The target is a hemerythrin domain-containing protein from Hamadaea.

Target sequence: MTVTDPESWESEEWGGRSIARVLADEHTRLQTLLEDALTATGAVTTGTTETRQIADAFIAAMSRHLSAEEQELYPAARTALDNGDRIVDDEIEADREILRVLADLHKADPDGAEFAALLARADLHLRRHVRTADEDIYPELRRRLDREEQVKLGNRIDIFEEAAPTRPHPNTPSTPPLNKVVDPALGTIDKMRDVLSGRKTRPQDL

Starting minibinder: MKKFKVTLEDGDDVETEEFDAKDGRAKLDLELNGSSEVIPVYLNMSPDKSAESLLNDLEIIVKVLDPDIKVTVEEIDD

Computed backbone of the complex, before any changes:
């Protein structure tokens, strides 16, 4: 790794990746997964069951990604960015549109033309989501937050995304390797859910 | 083997593409108004696909993506 890499400290060499690096890497994975779903649609060699499975994996991953942003990215962006409240309010509204498309996609018949159209619409929304993050959010976070803050937020995203074993985690296997991606220093899933709950709308005594 | 000529009209903008059914699948690239982005849509193209069935599929697709787009489909000889 050369000294000329302007974002080298955002790698895992600083005890984790910055929030911008974590989320950008997730965007790449989401775009790959969506391309897999698009490629599977209508393909003779890919059955409708497999197409449904790939699309559902994308739906779950995208939903989890948006939830992690709402828990960790958006509060930081409101505070750190000029016009942060406006930027975040716009992104929350855009996220609602994405979630509506995902819900319709989940219900749509993978054999149907509507399914193909909803995948294409999800692709449009994802490209816009990534572009806004890359152009309007991440550069400002890199300027406004020091390195320690950026890494702390990135670690929170990583923990949220890897801890969501409540969805894909097999409850019956005796010793699944899935938990090795969870940071044991942060405790159990219940403790991580407390950390990931960004809004205190209910009493802390509950 | 069947080929189809698909015409998309969005106001004054007219775009025509040809699809070959031999691949069992077609890719239609849509350019939406107010966007510089091209959105790929993938279609199942069975060897038995008719122009009517393709038109029905495309009308469903444009209704979801941009209902102002008008679609026509013509089967053409290879």
């Amino acid at each position: 790794m050369t000294v000329t890499d302007p974002e080298s400290w955002e790698s895992e060499e600083w005890g984790g990746r910055s929030i911008a690096r974590v989320l950008a890497d997730e965007h790449t994975r989401l775009q790959t997964l969506l391309e897999d779903a698009l490629t599977a649609t209508g393909a003779v060699t890919t059955g409708t069951t497999e197409t449904r499975q790939i699309a559902d994996a994308f739906i779950a991953a995208m939903s989890r990604h948006l939830s992690a942003e709402e828990q960790e990215l958006y509060p930081a962006a409101r505070t750190a960015l000029d016009n942060g409240d406006r930027i975040v309010d716009d992104e929350i509204e855009a996220d609602r549109e994405i979630l509506r498309v995902l819900a319709d996609l989940h219900k749509a018949d993978p054999d149907g033309a509507e399914f193909a159209a909803l995948l294409a619409r999800a692709d449009l929304h994802l490209r816009r989501h990534v572009r806004t993050a890359d152009e309007d959010i991440y550069p400002e976070l890199r300027r406004r937050l020091d390195r320690e803050e950026q890494v702390k937020l990135g670690n929170r995203i990583d923990i949220f995304e890897e801890a969501a074993p409540t969805r894909p985690h097999p409850n019956t296997p005796s010793t699944p390797p899935l938990n090795k991606v969870v940071d044991p220093a942060l405790g159990t899933i219940d403790k991580m859910r407390d950390v990931l709950s960004g809004r205190k709308t209910r009493p802390q005594d509950l | 083997m069947k080929k189809f000529k698909v015409t998309l009209e969005d106001g004054d903008d007219v775009e025509t593409e040809e699809f070959d059914a031999k691949d069992g699948r077609a890719k239609l690239d849509l350019e939406l108004n107010g966007s510089s982005e091209v959105i790929p849509v993938y279609l199942n193209m069975s060897p038995d696909k008719s122009a009517e069935s393709l038109l029905n599929d495309l009308e469903i697709i444009v209704k979801v993506l941009d209902p102002d787009i008008k679609v026509t489909v013509e089967e053409i000889d290879d």

All structures and binding effects here are computed predictions, not measurements.

## Mutant 1

V41L lengthens a binder strand residue resting on target Ala116, and I60L reshapes a helix residue against target Ala113 and Glu114. The sequence containing both is predicted to bind far more loosely than the baseline, our starting design. No reliable pose emerges. Alanines let a partner approach closely, so the fit may tolerate little reshaping, though either substitution could be responsible.

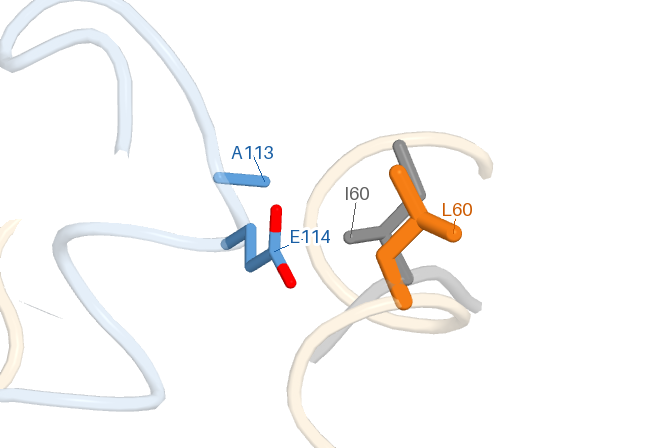
I60L on the baseline pose near target Ala113 and Glu114, with the old side chain gray, the new orange and the target blue. Throughout, dashed lines are the polar contacts of just the one model drawn; the text counts only contacts that most of the models share.

## Mutant 2

I39Y, I61L and L65K alter binder residues that together cover target Ala113, Ala117, Ala120, Arg121 and Leu124. The predicted binding outlook is strongly negative, and the binder cannot be placed with confidence. Plausibly, tyrosine crowds this largely nonpolar patch, or lysine is repelled by target Arg121.

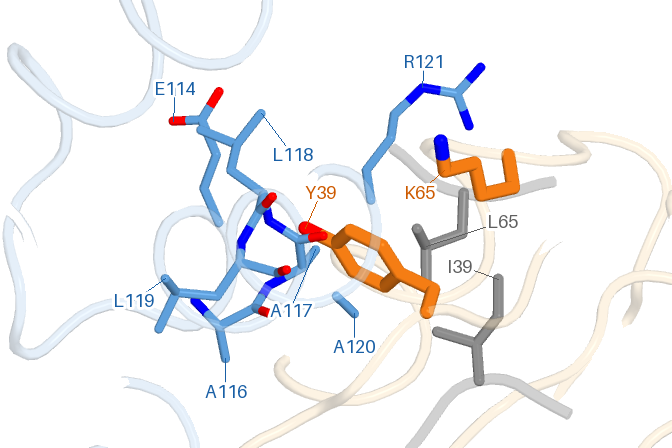
I39Y and L65K on the baseline pose, near target Ala117, Ala120 and Arg121.

## Mutant 3

L32M replaces a binder leucine grazing target Leu124, and V64Q a valine against target Ala117 and Leu118. The pair appears to have little effect on predicted binding and is not kept. Binder Met32 packs against target Leu124, while Gln64 trades target Leu118 for a hydrogen bond to Arg121. Binder Val38 loses its backbone hydrogen bond to target Arg127, so gains and losses may cancel.

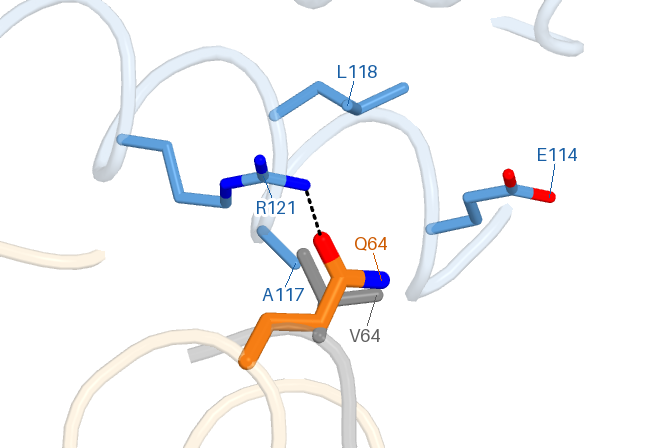
V64Q beside target Ala117, Leu118 and Arg121.

## Mutant 4

D10V lies away from the interface. R25K replaces a binder arginine hydrogen-bonded to the target backbone at Leu38, Thr39 and Thr41, and I39V trims a side chain on target Ala120 and Leu124. Predicted binding improves, and this becomes the baseline.

Of those hydrogen bonds, binder Lys25 keeps only the one to Thr41, while Val39 retains both partners. Binder Asn44 gains a hydrogen bond to the backbone of target Asp111, although Val38 loses its bond to target Arg127. Smaller side chains may let the binder settle better, but no substitution can be credited alone.

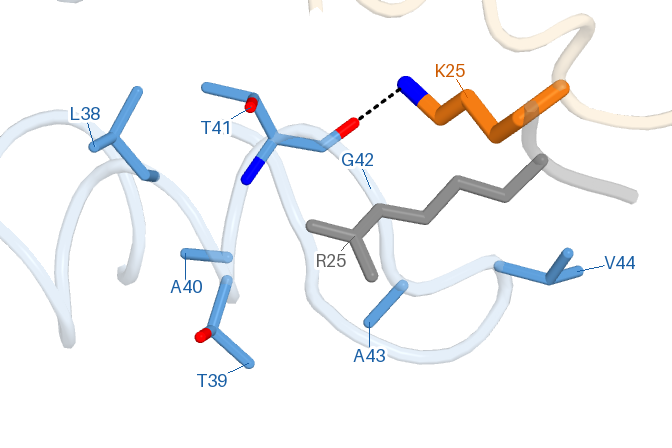
R25K beside target Leu38, Thr39, Thr41 and Gly42.

## Mutant 5

K25Q removes the charge from the binder residue bonded to target Thr41. L32I and V39I alter two contacts with target Leu124. Once these are introduced, the binder is predicted to be far weaker, with no dependable pose. Binder Ile39 was accommodated in the starting design, so suspicion falls on the other two. Target Thr41 ends a helix, where exposed carbonyls generally favor a positive partner such as lysine or arginine.

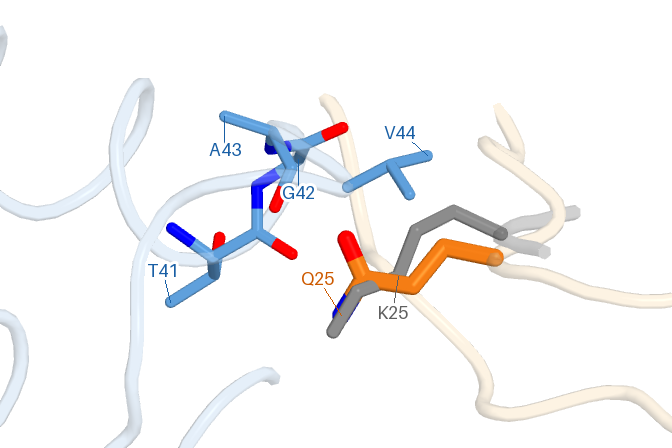
K25Q on the baseline pose, near target Thr41 and Gly42.

## Mutant 6

P40R replaces a binder proline brushing target Ala120, A51K changes a residue with no steady contact, and I60T puts a smaller, polar group against target Ala113 and Glu114. The sequence containing them is predicted to bind more tightly and becomes the baseline.

The pose shifts. Binder Thr60 keeps both contacts, and Arg40 lightly touches target Glu35, Leu38 and Ala120. Binder Glu37 moves a salt bridge from target Arg127 to Arg128, and Val38 regains its backbone bond to Arg127. Removing proline may regularize the strand, and threonine may suit the neighboring glutamate.

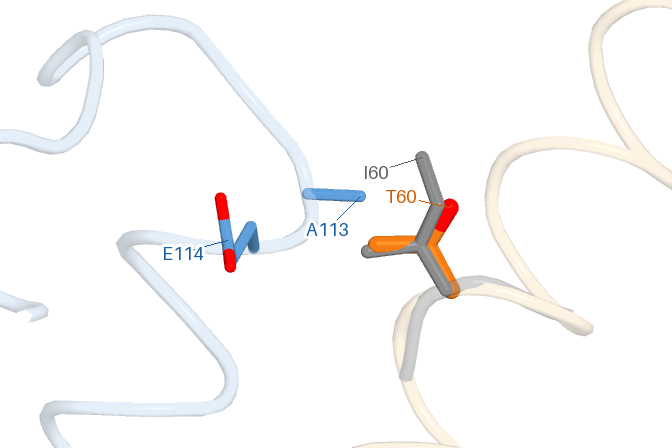
I60T beside target Ala113 and Glu114, with the old binder overlaid on the new pose.

## Mutant 7

L30Y changes a binder residue without steady contact, while N44F replaces the asparagine now hydrogen-bonded to target Asp111 and its backbone. The computed outlook for binding is strongly negative, and no convincing complex forms. Phenylalanine's side chain cannot make those bonds, a likely cause, although Tyr30 could also disturb the binder's fold.

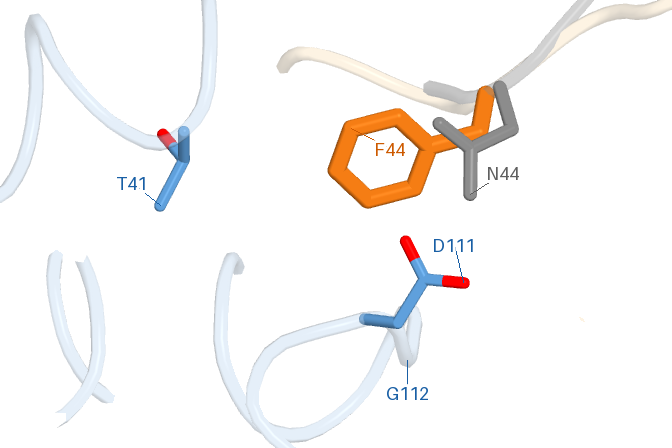
N44F on the baseline pose, near target Asp111 and Gly112.

## Mutant 8

K22I alters a binder loop off the interface. E37M removes salt bridges to target Arg128 and Arg131, and V39R replaces a valine lightly touching target Ala120, Leu124 and Arg127. The combination appears to impair predicted binding. In the shifted pose, binder Met37 has no steady partner, Arg39 only skims target Ala120, and the backbone bond to target Arg127 disappears. Losing an acid and adding a base probably suits this arginine-rich helix poorly.

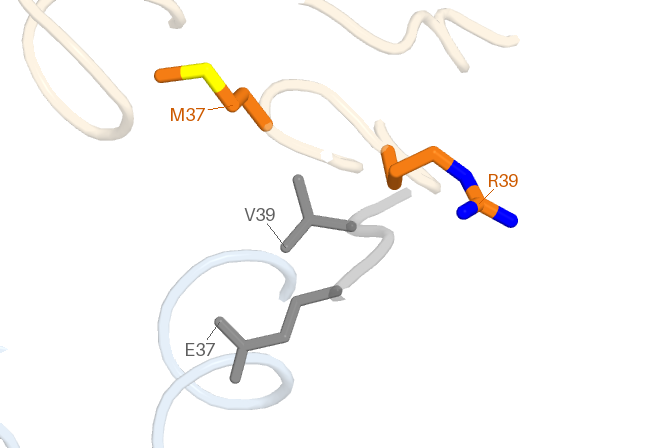
E37M and V39R, with the old binder overlaid on the new pose and no target residue close enough to draw.

## Mutant 9

S35G changes a binder loop residue with no steady contact, and V38T the strand residue whose backbone bonds to target Arg127. Predicted binding improves, so both enter the baseline. The pose shifts, but binder Thr38 keeps that bond and Gly35 gains no partner. The contacts do not explain the gain, though glycine may ease the turn into the strand.

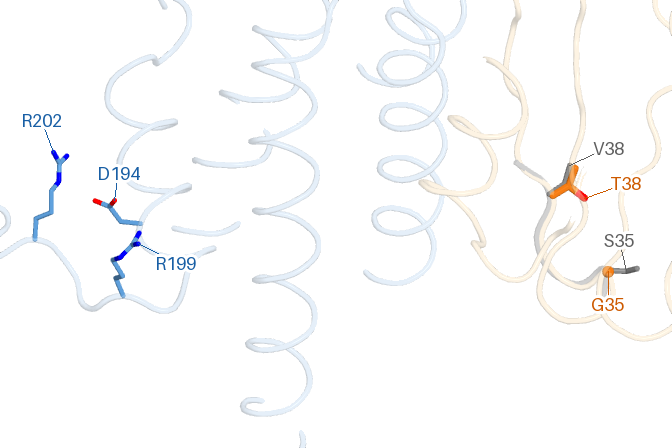
V38T and S35G, shown with target Asp194, Arg199 and Arg202.

## Mutant 10

K22S and L28S change binder residues lacking steady contacts. Y42F removes the hydroxyl from a ring lying on target Thr41 and Gly42. With these introduced, the modelled binder becomes far weaker and has no trustworthy pose. Serine in place of a strand leucine could loosen the binder's core, but the three effects cannot be separated.

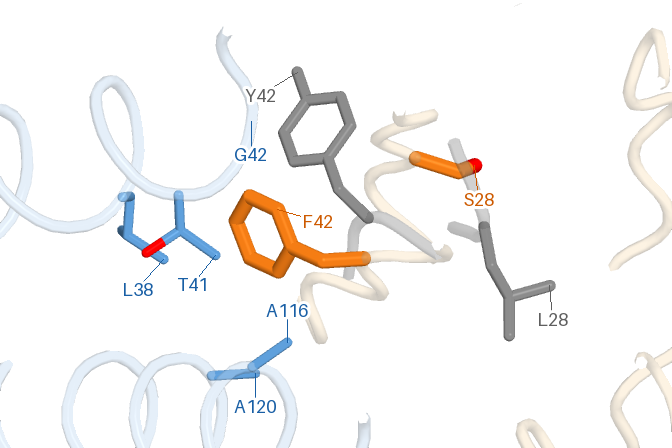
Y42F and L28S, shown with target Leu38, Thr41 and Gly42.

## Mutant 11

E17F, D29L and G34V add hydrophobic side chains at binder positions with no steady target contact. This sequence is predicted to bind about as tightly as the baseline, which stays. The pose is different: binder Phe17 meets target Thr188, Leu29 grazes target Ile189, and Val34 meets target Leu124. The nonpolar additions may simply favor another arrangement of similar quality.

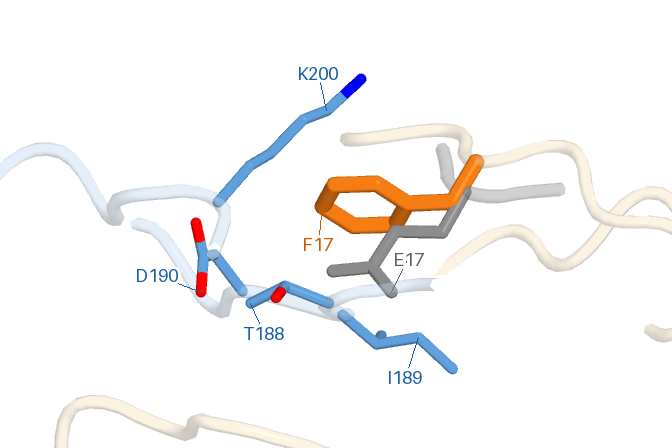
E17F near target Thr188 and Ile189, with the old binder overlaid on the new pose.

## Mutant 12

L32I alters a binder residue just touching target Leu124, G34V a loop residue without contacts, and Y42F the ring on target Thr41 and Gly42. The predicted outlook is strongly negative. The binder shifts, moving Phe42 onto target Leu38 and Thr39. Binder Lys25 loses its hold on target Thr41, and binder Arg40 approaches the like-charged target Arg127. A new salt bridge from binder Glu31 to that arginine apparently cannot compensate.

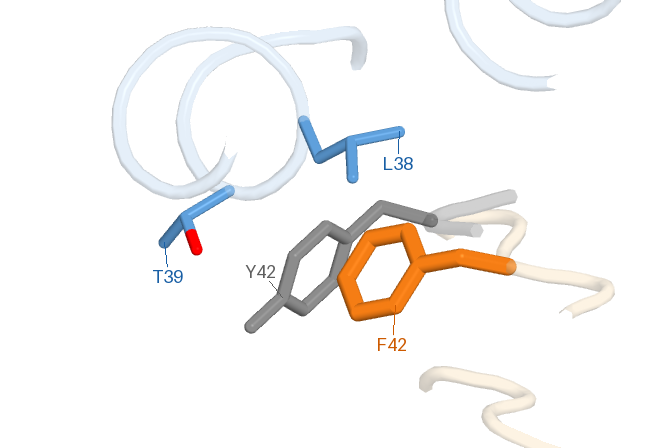
Y42F near target Leu38 and Thr39, with the old binder overlaid on the new pose.

## Mutant 13

G34V and Y42F now make the same loop and ring changes with binder Leu32 intact. They appear to impair predicted binding severely. Binder Phe42 again slides to target Leu38 and Thr39, Lys25 lets go, and the two arginines approach each other. L32I is therefore unnecessary for this loss, which may reflect the displaced pose.

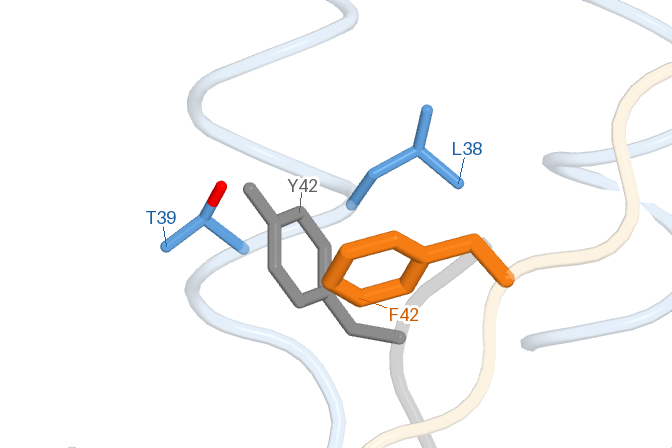
Y42F beside target Leu38 and Thr39, with the old binder overlaid on the shifted pose.

## Mutant 14

Here Y42F, at the ring on target Thr41 and Gly42, joins K22S and P47K in binder loops without steady contacts. Predicted binding deteriorates sharply. Yet binder Phe42 keeps both partners and neither loop residue gains any, so the contacts leave this result unexplained.

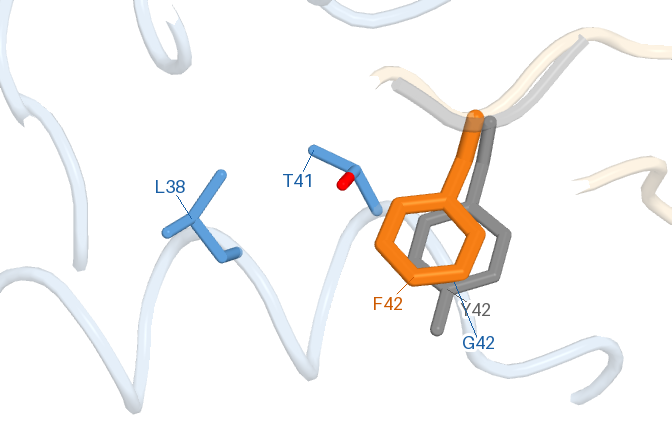
Y42F among target Leu38, Thr41 and Gly42.

## Mutant 15

E37F replaces the binder glutamate paired with target Arg128 and Arg131. I61K and L65F change helix residues covering target Ala113, Ala117, Ala120 and Arg121. Once they are introduced, the binder is expected to be far weaker, and its placement is uncertain. Lost salt bridges, a buried lysine and an oversized ring are all plausible causes.

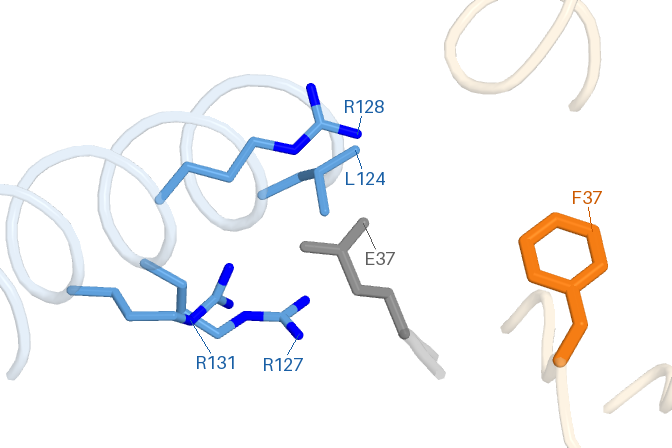
E37F on the baseline pose, near target Leu124, Arg127, Arg128 and Arg131.

## Mutant 16

F19L changes a binder strand residue without steady contact, alongside Y42F over target Thr41 and Gly42. This sequence is predicted to bind with essentially unchanged tightness and is not kept. Binder Phe42 holds both contacts, while Glu37 swaps target Arg128 for Arg127. The hydroxyl thus seems dispensable here, so the earlier losses with Y42F probably depend on the accompanying substitutions.

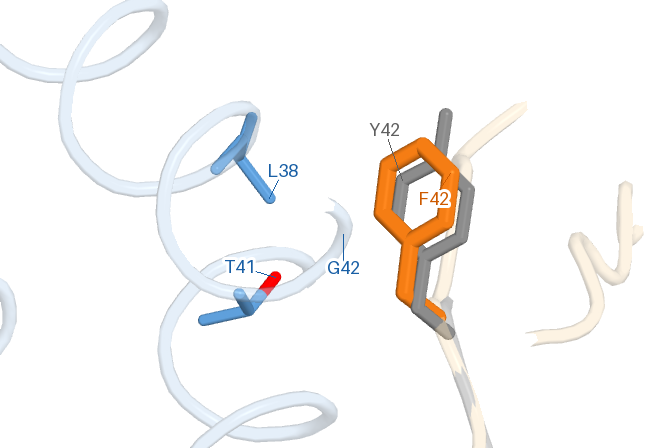
Y42F next to target Leu38, Thr41 and Gly42.

## The resulting design

The best design is mutant 9, carrying D10V, R25K, S35G, V38T, I39V, P40R, A51K and I60T. It is predicted to bind far better than the start, with a confidently modelled interface.

Final sequence: MKKFKVTLEVGDDVETEEFDAKDGKAKLDLELNGGSETVRVYLNMSPDKSKESLLNDLETIVKVLDPDIKVTVEEIDD

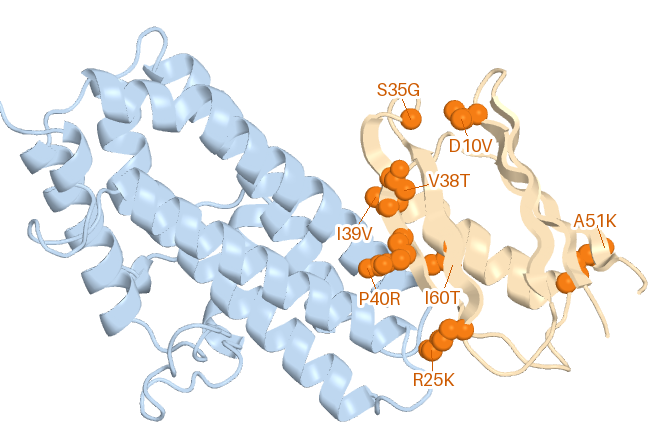
The final complex, with the target pale blue, the binder pale orange and the substituted side chains as orange spheres.

The predictions favor compact nonpolar side chains at binder positions 39, 41, 61, 64 and 65, covering the target's alanine-rich face from Ala113 to Leu124, with threonine at 60 beside target Glu114. Position 42 suits an aromatic ring over target Thr41 and Gly42, with tyrosine the safer choice.

Polar contacts surround this patch. Binder Glu37 pairs with target Arg128 and Arg131, binder Arg40 with target Glu35, and binder Asn44 with target Asp111. Binder Lys25 bonds to the backbone of target Thr41, and the backbone of binder Thr38 to target Arg127.

Although the substitutions come in groups, the predictions argue against bulky or positive side chains over the alanines, positive charge facing the target's arginines, and replacing binder Lys25, Glu37 or Asn44 with residues that lose their charge or hydrogen bonds.